# Antibody mutations at the surface of a YdhG-like protein

The surface covered by this antibody Fv combined several strands of the target, their neighbouring loops and a stretch near the N-terminus. The target was a YdhG-like domain-containing protein from Bacteroidota.

Target sequence: MMGPVKFSTVNEYIGTFSGIQKKRLQELRRIVKQAAPAKATEVISYNMPALKGNKVLVYYAAYPKHIGFYPTGSPVKVFAAALKNYKTSKGTIQFSLEEPLPAELIKEIVAYRIKEDSAILPSKKKAGSKK

Starting binder: VH: EVQLVQSGAEVKKPGSSVKVSCKASGGTFSWGTISWVRQAPGQGLEWMGVILPILDAKNYAQKFQGRVTITADESTSTAYMELSSLRSEDTAVYYCARIDGQGTWFQSWGQGTLVTVSS VL: NFMLTQPHSVSESPGKTVTISCTRSSGSIGSFYVQWYQQRPGSAPTTVIYEDNKRQSGVPDRFSGSIDSSSNSASLTISGLKTEDEADYYCQSYGIGFEPKVFGGGTKLTVL

A model of the two together, with the target as the first chain:
């Protein structure tokens, strides 16, 4: 299931917020879902919303002054030029609550994660489905 | 079981900084969270912040925002806590504590590092 | 941001029952798991209760945890008190966001 939080859905997570934090979370959720493959599922992981394909593709969470977006280390490195005006570290991108989310950039990042996640998919269908 | 071994005791002057290390062994480092928790003499436990190394995802208690920096080095399985602008009130035992994966309680604690800030 | 408030101290006689409260200042106590830790002088804390009401391995049945949504509090109950139960007890819970954790102020249990 998930870590220390008792609720299990992204709806429950977002429902605990109000104001600009809630609005930005709903905006980010829409953008992430638009980029998602049909088989991807929404989960809560590490007390944060996440989009899961074969593995988790991205995590995100609201903070007092920003949204944390966690596509892991590869996209932060690959998209470094496009991310120059955002606060970043290994695996982390911060978006200000006060500005619109960069929807096209986020979709490109999710698409990159989908490409990486698809490369992990085993070629043996029955064997891969077991373990 | 993951074992956490911290760096040794330190004596610091007011206004300086301290950096305490916490080396993990016996488990997976990158997907567990490491928290830093301090305890001043005769006082209670005070959570300072957390890192998830694989994401470099961090969160700090508001009281320490601006003075604390938590980092992790996956290649050495070591987390660090740096506290700046030290004052006598920062004299405490500093613990690292780990939650494996997505568990709910601190399963491993370091031995503690005494930091003494003497004026 | 929230606080967990515990009584500073409680005392009771051997064989009796004590309850240590832990009241959450904002957000619902029932939305996040509560842990209880025991600490003796000079030692790191050890887990006695996790996930509201589950006992850690080796913890006697006389320790129990509970949640009261109406008072927005958690409780640690120790029945059949023994002198060995004398220690500091801390509750701990979570906030929303990336793994923020809060300890209660701690309760010194004295067994007289």
């Amino acid at each position: 299931m998930m870590g220390p939080v008792k609720f299990s859905t992204v709806n429950e997570y977002i429902g605990t917020f109000s104001g600009i934090q809630k609005k930005r979370l709903q905006e980010l959720r829409r953008i992430v879902k638009q980029a998602a493959p049909a088989k991807a599922t929404e989960v809560i992981s590490y007390n944060m919303p996440a989009l899961k394909g074969n593995k988790v593709l991205v995590y995100y969470a609201a903070y007092p002054k920003h949204i944390g977006f966690y596509p892991t280390g590869s996209p932060v490195k690959v998209f470094a030029a496009a991310l120059k005006n955002y606060k970043t570290s290994k695996g982390t991108i911060q978006f200000s609550l006060e500005e619109p989310l960069p929807a096209e950039l986020i979709k490109e990042i999710v698409a990159y994660r989908i490409k990486e996640d698809s490369a992990i998919l085993p070629s043996k269908k029955k064997a891969g489905s077991k373990k | 079981e993951v074992q956490l071994v911290q760096s040794g005791a330190e004596v610091k002057k007011p206004g300086s900084s301290v950096k305490v290390s916490c080396k993990a062994s016996g488990g997976t480092f990158s997907w567990g969270t490491i928290s830093w928790v301090r305890q001043a003499p005769g006082q209670g436990l005070e959570w300072m912040g957390v890192i998830l190394p694989i994401l470099d995802a961090k969160n700090y208690a508001q009281k320490f925002q601006g003075r604390v920096t938590i980092t992790a080095d996956e290649s050495t399985s070591t987390a660090y806590m740096e506290l700046s602008s030290l004052r006598s009130e920062d004299t405490a035992v500093y613990y690292c504590a780990r939650i494996d994966g997505q568990g709910t309680w601190f399963q491993s604690w370091g031995q503690g590092t005494l930091v003494t800030v003497s004026s | 941001n929230f606080m967990l408030t515990q009584p500073h101290s409680v005392s009771e006689s051997p064989g009796k029952t004590v309850t240590i409260s832990c009241t959450r200042s904002s957000g619902s106590i029932g939305s996040f798991y509560v842990q209880w830790y025991q600490q003796r002088p000079g030692s790191a804390p050890t887990t006695v209760i996790y996930e509201d009401n589950k006992r850690q391995s080796g913890v006697p049945d006389r320790f129990s945890g509970s949640i009261d949504s109406s008072s927005n509090s958690a409780s640690l109950t120790i029945s059949g008190l023994k002198t060995e139960d004398e220690a500091d007890y801390y509750c701990q819970s979570y906030g929303i966001g990336f793994e923020p954790k809060v300890f209660g102020g701690g309760t010194k249990l004295t067994v007289l």

The structures and binding effects described here, however plausible, were predictions rather than measurements.

HC and LC mark the binder's heavy and light chains, and residues without either label belong to the target. Numbering is sequential along each chain. Each candidate was built from, and compared with, the parent sequence, meaning the best design up to that point.

## 1. LC p.Phe32Tyr and LC p.Gly97Tyr

LC Phe32 in CDR-L1 rested against Val5, and the backbone of LC Gly97 in CDR-L3 hydrogen-bonded to Asn47. In the model, placing tyrosine at both positions appeared to leave the antibody far worse at binding.

No reliable pose emerged, so contacts could not explain the loss, and neither mutation could be blamed individually. The parent sequence was kept.

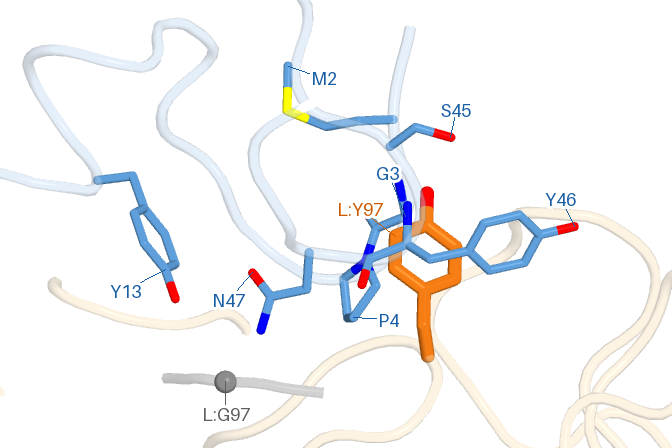
LC p.Gly97Tyr, laid onto the parent's pose near Pro4, Tyr46 and Asn47, with the old side chain gray, the new one orange and target residues blue. Throughout, dashed lines are the polar contacts of just the one model drawn; the text follows the consensus of the predictions, so the two can differ.

## 2. HC p.Leu55Val and LC p.Gly95Pro

HC Leu55 in CDR-H2 lay against Tyr59, Tyr70 and Thr72, with a backbone hydrogen bond to Thr92. LC Gly95 in CDR-L3 only grazed Asn47. With valine and proline in their places, predicted affinity fell sharply relative to the parent sequence.

The complex could not be modelled with confidence. The shorter valine may have underfilled an aromatic patch, or proline may have distorted its loop.

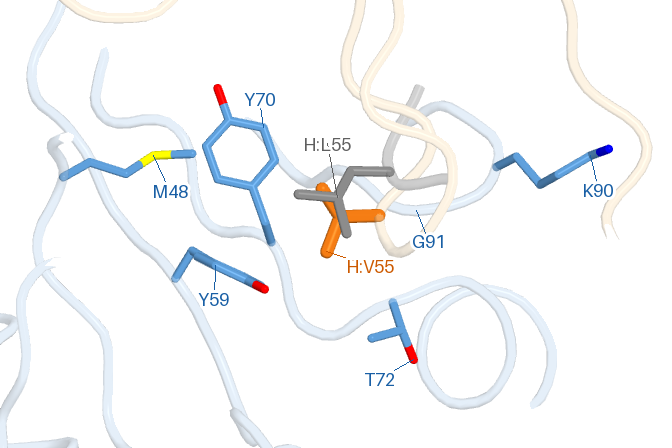
HC p.Leu55Val beside Tyr59, Tyr70 and Thr72.

## 3. HC p.Gln102Tyr and LC p.Gly95Asn

HC Gln102 in CDR-H3 nestled against Ser45 and Tyr46, hydrogen-bonding to the former and to the backbone of the latter. It became tyrosine, while LC Gly95, near Asn47, became asparagine. The resulting candidate was predicted to bind much more loosely than the parent sequence.

Its placement was uncertain. Loss of the glutamine amide was one possible cause, and crowding at the glycine position another.

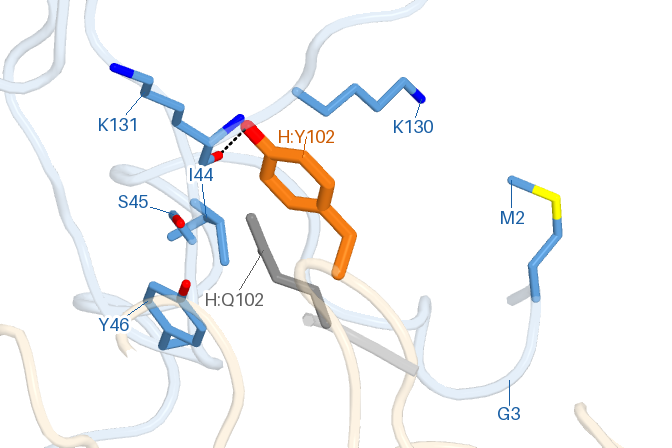
HC p.Gln102Tyr near Gly3, Ser45 and Tyr46.

## 4. LC p.Ser31Gln

LC Ser31 in CDR-L1 shared a backbone-to-backbone hydrogen bond with Lys6. In the model, glutamine appeared to leave binding about the same.

The bond survived, as suited an interaction between main-chain atoms, and the longer side chain reached Phe7. That added contact brought no evident benefit, and the mutation was not carried forward.

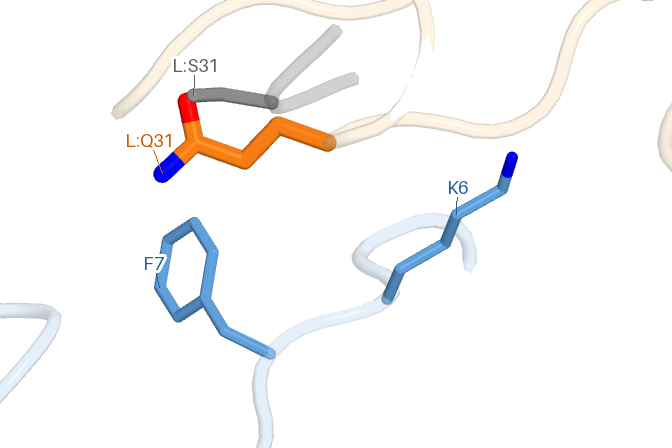
LC p.Ser31Gln beside Lys6 and Phe7.

## 5. HC p.Leu52His and LC p.Gly95Ala

HC Leu52 in CDR-H2 leaned on Tyr46, while LC Gly95 brushed Asn47. With histidine and alanine substituted, computed affinity dropped far below that of the parent sequence.

There was no dependable pose to inspect. Polar histidine may have suited the tyrosine ring less well than leucine did. Alternatively, since this glycine had now been replaced in three poor candidates, its loop may have tolerated no side chain there.

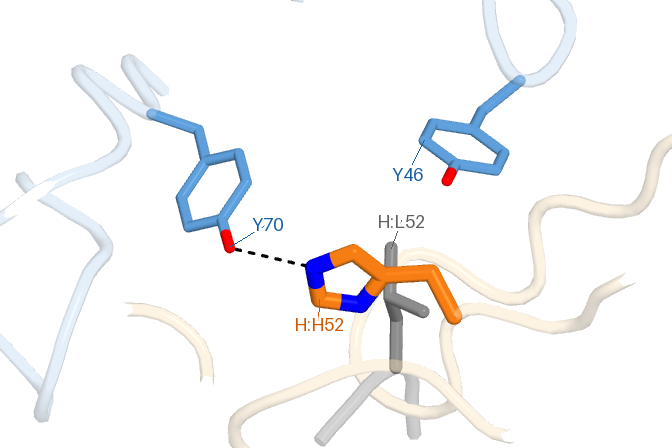
HC p.Leu52His near Tyr46 and Tyr70.

## 6. LC p.Phe32Tyr

Here LC Phe32, the neighbour of Val5, became tyrosine on its own. The candidate was predicted to bind about as tightly as the parent sequence, which was retained.

The ring still met Val5, although HC Thr104 lost contact with Pro4. The added hydroxyl seemed to matter little, so this mutation alone did not account for candidate 1.

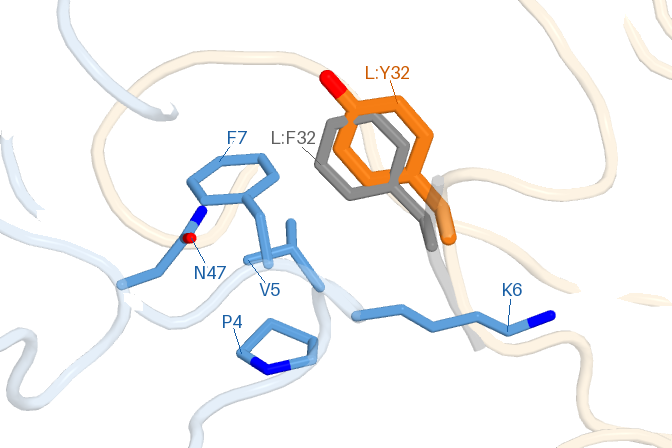
LC p.Phe32Tyr beside Pro4, Val5 and Lys6.

## 7. LC p.Gly97Tyr

Here LC Gly97, whose backbone bonded to Asn47, became tyrosine on its own. In the model, this appeared to make the antibody better at binding, and the candidate became the parent sequence.

The new ring lay against Phe17, Ala62, Tyr63 and Pro64, and the residue hydrogen-bonded to Gln21 in a target helix. Covering this largely nonpolar patch probably outweighed losing the Asn47 bond and the contact between HC Thr104 and Pro4. The contacts did not explain why a neutral mutation and a favorable one had combined so poorly in candidate 1.

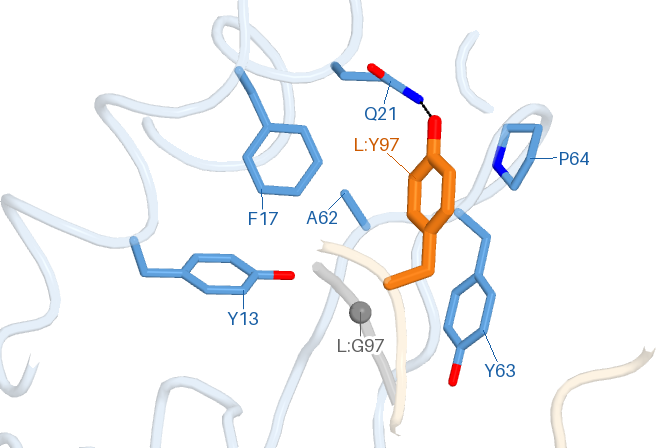
LC p.Gly97Tyr among Phe17, Gln21, Ala62, Tyr63 and Pro64.

## 8. LC p.Asp52Glu

LC Asp52 in CDR-L2 formed a salt bridge with Lys6. With glutamate there, predicted affinity decreased greatly relative to the parent sequence.

The glutamate found no stable partner on the target, and the binder shifted. LC Tyr97 gained contact with Tyr46 but lost its Gln21 bond, LC Gly30 lost its bond to Lys6, and LC Ile96 left Phe17. The salt bridge apparently depended on length as well as charge, since glutamate differed by only one methylene group.

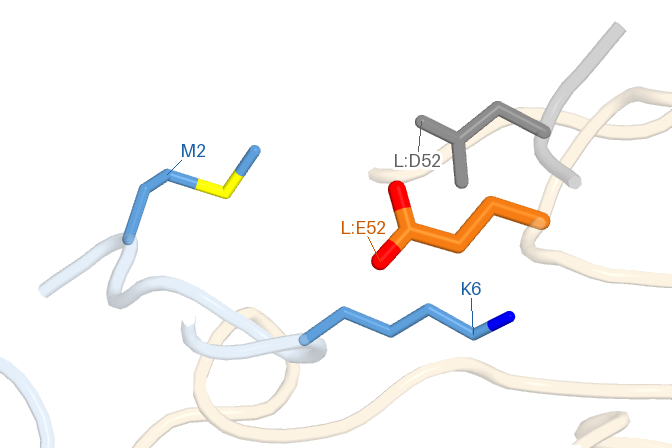
LC p.Asp52Glu near Met2 and Lys6.

## 9. HC p.Asn59Asp and HC p.Gln102His

HC Asn59 in CDR-H2 scarcely reached Tyr63, whereas HC Gln102 hydrogen-bonded to Ser45 and Tyr46. The candidate carrying aspartate and histidine was computed to be a far looser binder than the parent sequence.

Aspartate remained marginal to the interface. Histidine stayed against Ser45 and Tyr46 but made neither hydrogen bond. Losing these bonds was a likely cause, although the new negative charge could also have contributed.

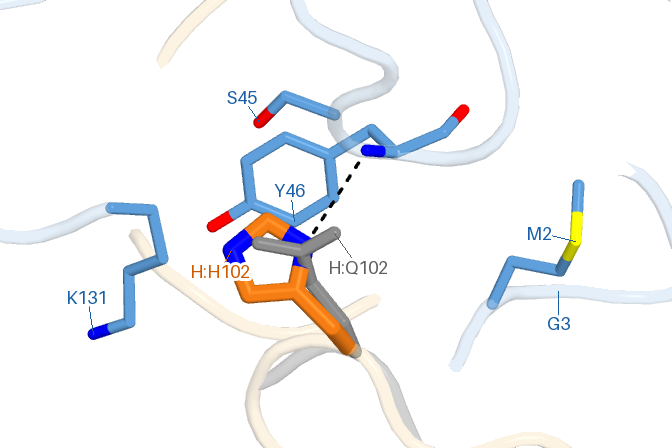
HC p.Gln102His near Gly3, Ser45 and Tyr46.

## 10. LC p.Ser31Asp and LC p.Phe98Tyr

LC Ser31 paired with the backbone of Lys6, and LC Phe98 in CDR-L3 pressed against Met48 and Tyr63. In the model, aspartate and tyrosine together appeared to leave binding much worse.

The binder moved, leaving aspartate only skimming Val5 and Lys6, while the new tyrosine kept Tyr63 but exchanged Met48 for Ala62. New contacts from HC Asp56 to the Lys90 backbone and from LC Tyr97 to Gln21 evidently did not compensate. The hydroxyl may have been unwelcome beside nonpolar Met48, but neither mutation was tested alone.

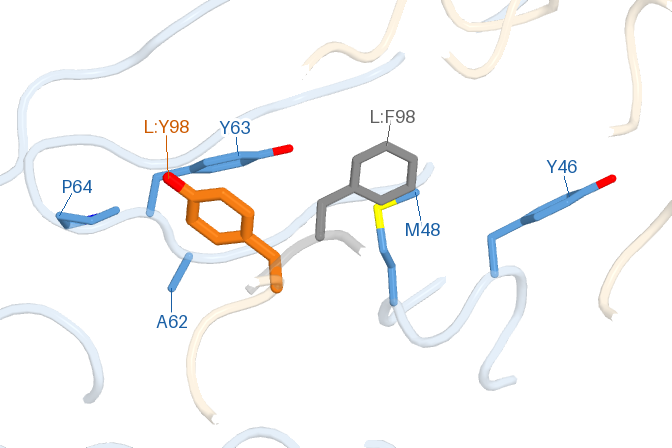
LC p.Phe98Tyr beside Met48, Ala62 and Tyr63.

## 11. LC p.Gly30Gln and LC p.Tyr97Phe

LC Gly30 in CDR-L1 bonded through its backbone to Lys6, while LC Tyr97 covered the Phe17 patch and bonded to Gln21. With glutamine and phenylalanine, predicted affinity roughly matched that of the parent sequence, which stayed in place.

The Lys6 bond persisted, and HC Thr104 gained contact with Gly3. Phenylalanine covered the same patch without bonding to Gln21, suggesting that the ring mattered more than the hydroxyl.

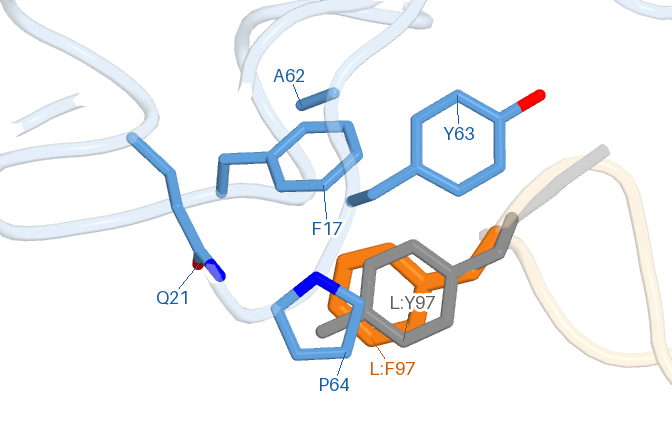
LC p.Tyr97Phe among Phe17, Gln21, Tyr63 and Pro64.

## 12. HC p.Leu52Val and HC p.Asp56Asn

In CDR-H2, HC Leu52 touched Tyr46, while HC Asp56 lay against Lys90 and hydrogen-bonded to Ser89 and, through its backbone, Thr92. Substituting valine and asparagine gave a candidate expected to bind far more loosely than the parent sequence.

No trustworthy pose was obtained. Valine may have fallen short of Tyr46, or neutral asparagine may have weakened an attraction to Lys90.

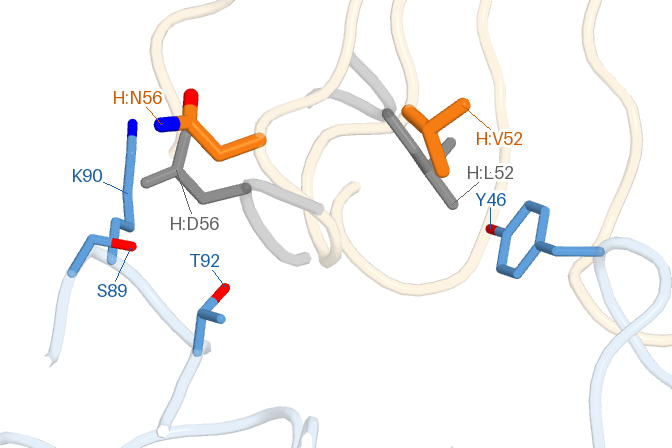
HC p.Asp56Asn and HC p.Leu52Val with Tyr46, Ser89, Lys90 and Thr92.

## 13. HC p.Trp31Thr and LC p.Glu99Gly

HC Trp31 in CDR-H1 rested on Tyr46 and bonded to it through the binder's backbone, while LC Glu99 in CDR-L3 touched Pro4. In the model, threonine and glycine appeared to improve binding, and both entered the parent sequence.

Threonine kept only the backbone bond, and glycine made no lasting contact. LC Ile96 gained Phe7 and Thr16, while HC Leu55 lost its Thr92 bond and framework residue HC Glu74 lost its salt bridge to Lys90. These exchanges did not clearly explain the gain, though smaller side chains may have eased crowding.

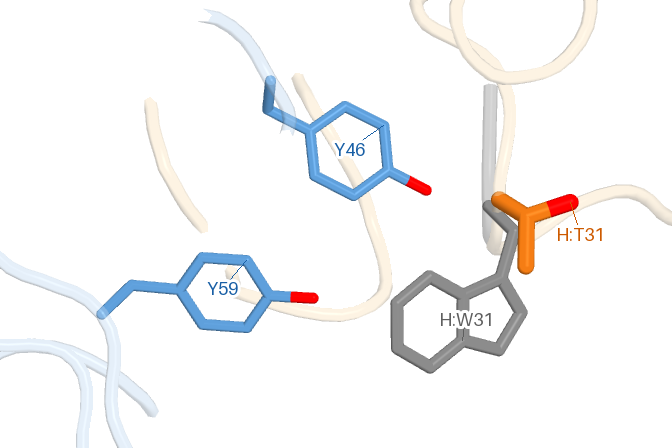
HC p.Trp31Thr near Tyr46 and Tyr59.

## 14. HC p.Ile54Phe and LC p.Pro100Tyr

HC Ile54 in CDR-H2 touched Tyr46, whereas LC Pro100 in CDR-L3 had no consistent target contact. With phenylalanine and tyrosine, predicted affinity increased relative to the parent sequence, and both mutations were kept.

Phenylalanine reached both Tyr46 and Tyr59, while LC Tyr100 still had no regular partner. The Thr92 bond and Lys90 salt bridge returned, HC Asn59 settled against Tyr63, and LC Ile96 released Phe7 and Thr16. Broader aromatic packing was a plausible reason, although removing proline could have helped indirectly.

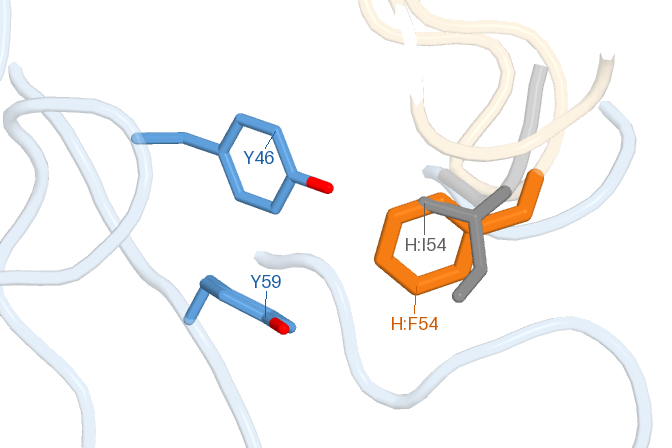
HC p.Ile54Phe beside Tyr46 and Tyr59.

## What the predictions favored

Candidate 14 was the best overall and was predicted to bind far better than the start, with a confidently modelled interface. It carried HC p.Trp31Thr, HC p.Ile54Phe, LC p.Gly97Tyr, LC p.Glu99Gly and LC p.Pro100Tyr.

Final binder: VH: EVQLVQSGAEVKKPGSSVKVSCKASGGTFSTGTISWVRQAPGQGLEWMGVILPFLDAKNYAQKFQGRVTITADESTSTAYMELSSLRSEDTAVYYCARIDGQGTWFQSWGQGTLVTVSS VL: NFMLTQPHSVSESPGKTVTISCTRSSGSIGSFYVQWYQQRPGSAPTTVIYEDNKRQSGVPDRFSGSIDSSSNSASLTISGLKTEDEADYYCQSYGIYFGYKVFGGGTKLTVL

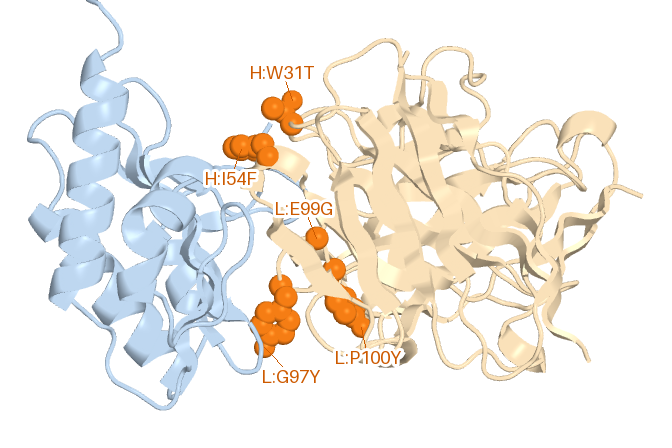
The whole final complex, with the target pale blue, the binder pale orange and side chains that differ from the start as orange spheres.

The predictions favored rings and nonpolar side chains over the target's aromatic patches. The clearest case was LC position 97, where tyrosine, and apparently phenylalanine, suited the surface around Phe17 and Tyr63. The best design also placed LC Phe98 against Met48, and HC Leu52, HC Phe54 and HC Leu55 across Tyr46, Tyr59 and Tyr70. Positions that bonded through the backbone were more permissive, accepting glutamine at LC 30 or LC 31 and threonine at HC 31.

Among polar contacts, the models favored a short acid at LC 52 for Lys6 and, on evidence from paired mutations, glutamine at HC 102 for Ser45 and Tyr46 and aspartate at HC 56 for Ser89 and Lys90. Lengthening LC Asp52 was the clearest change to avoid. Replacing LC Gly95, HC Leu52 or HC Leu55, or combining LC Asp31 with LC Tyr98, also accompanied large predicted losses, although none of those mutations was examined alone.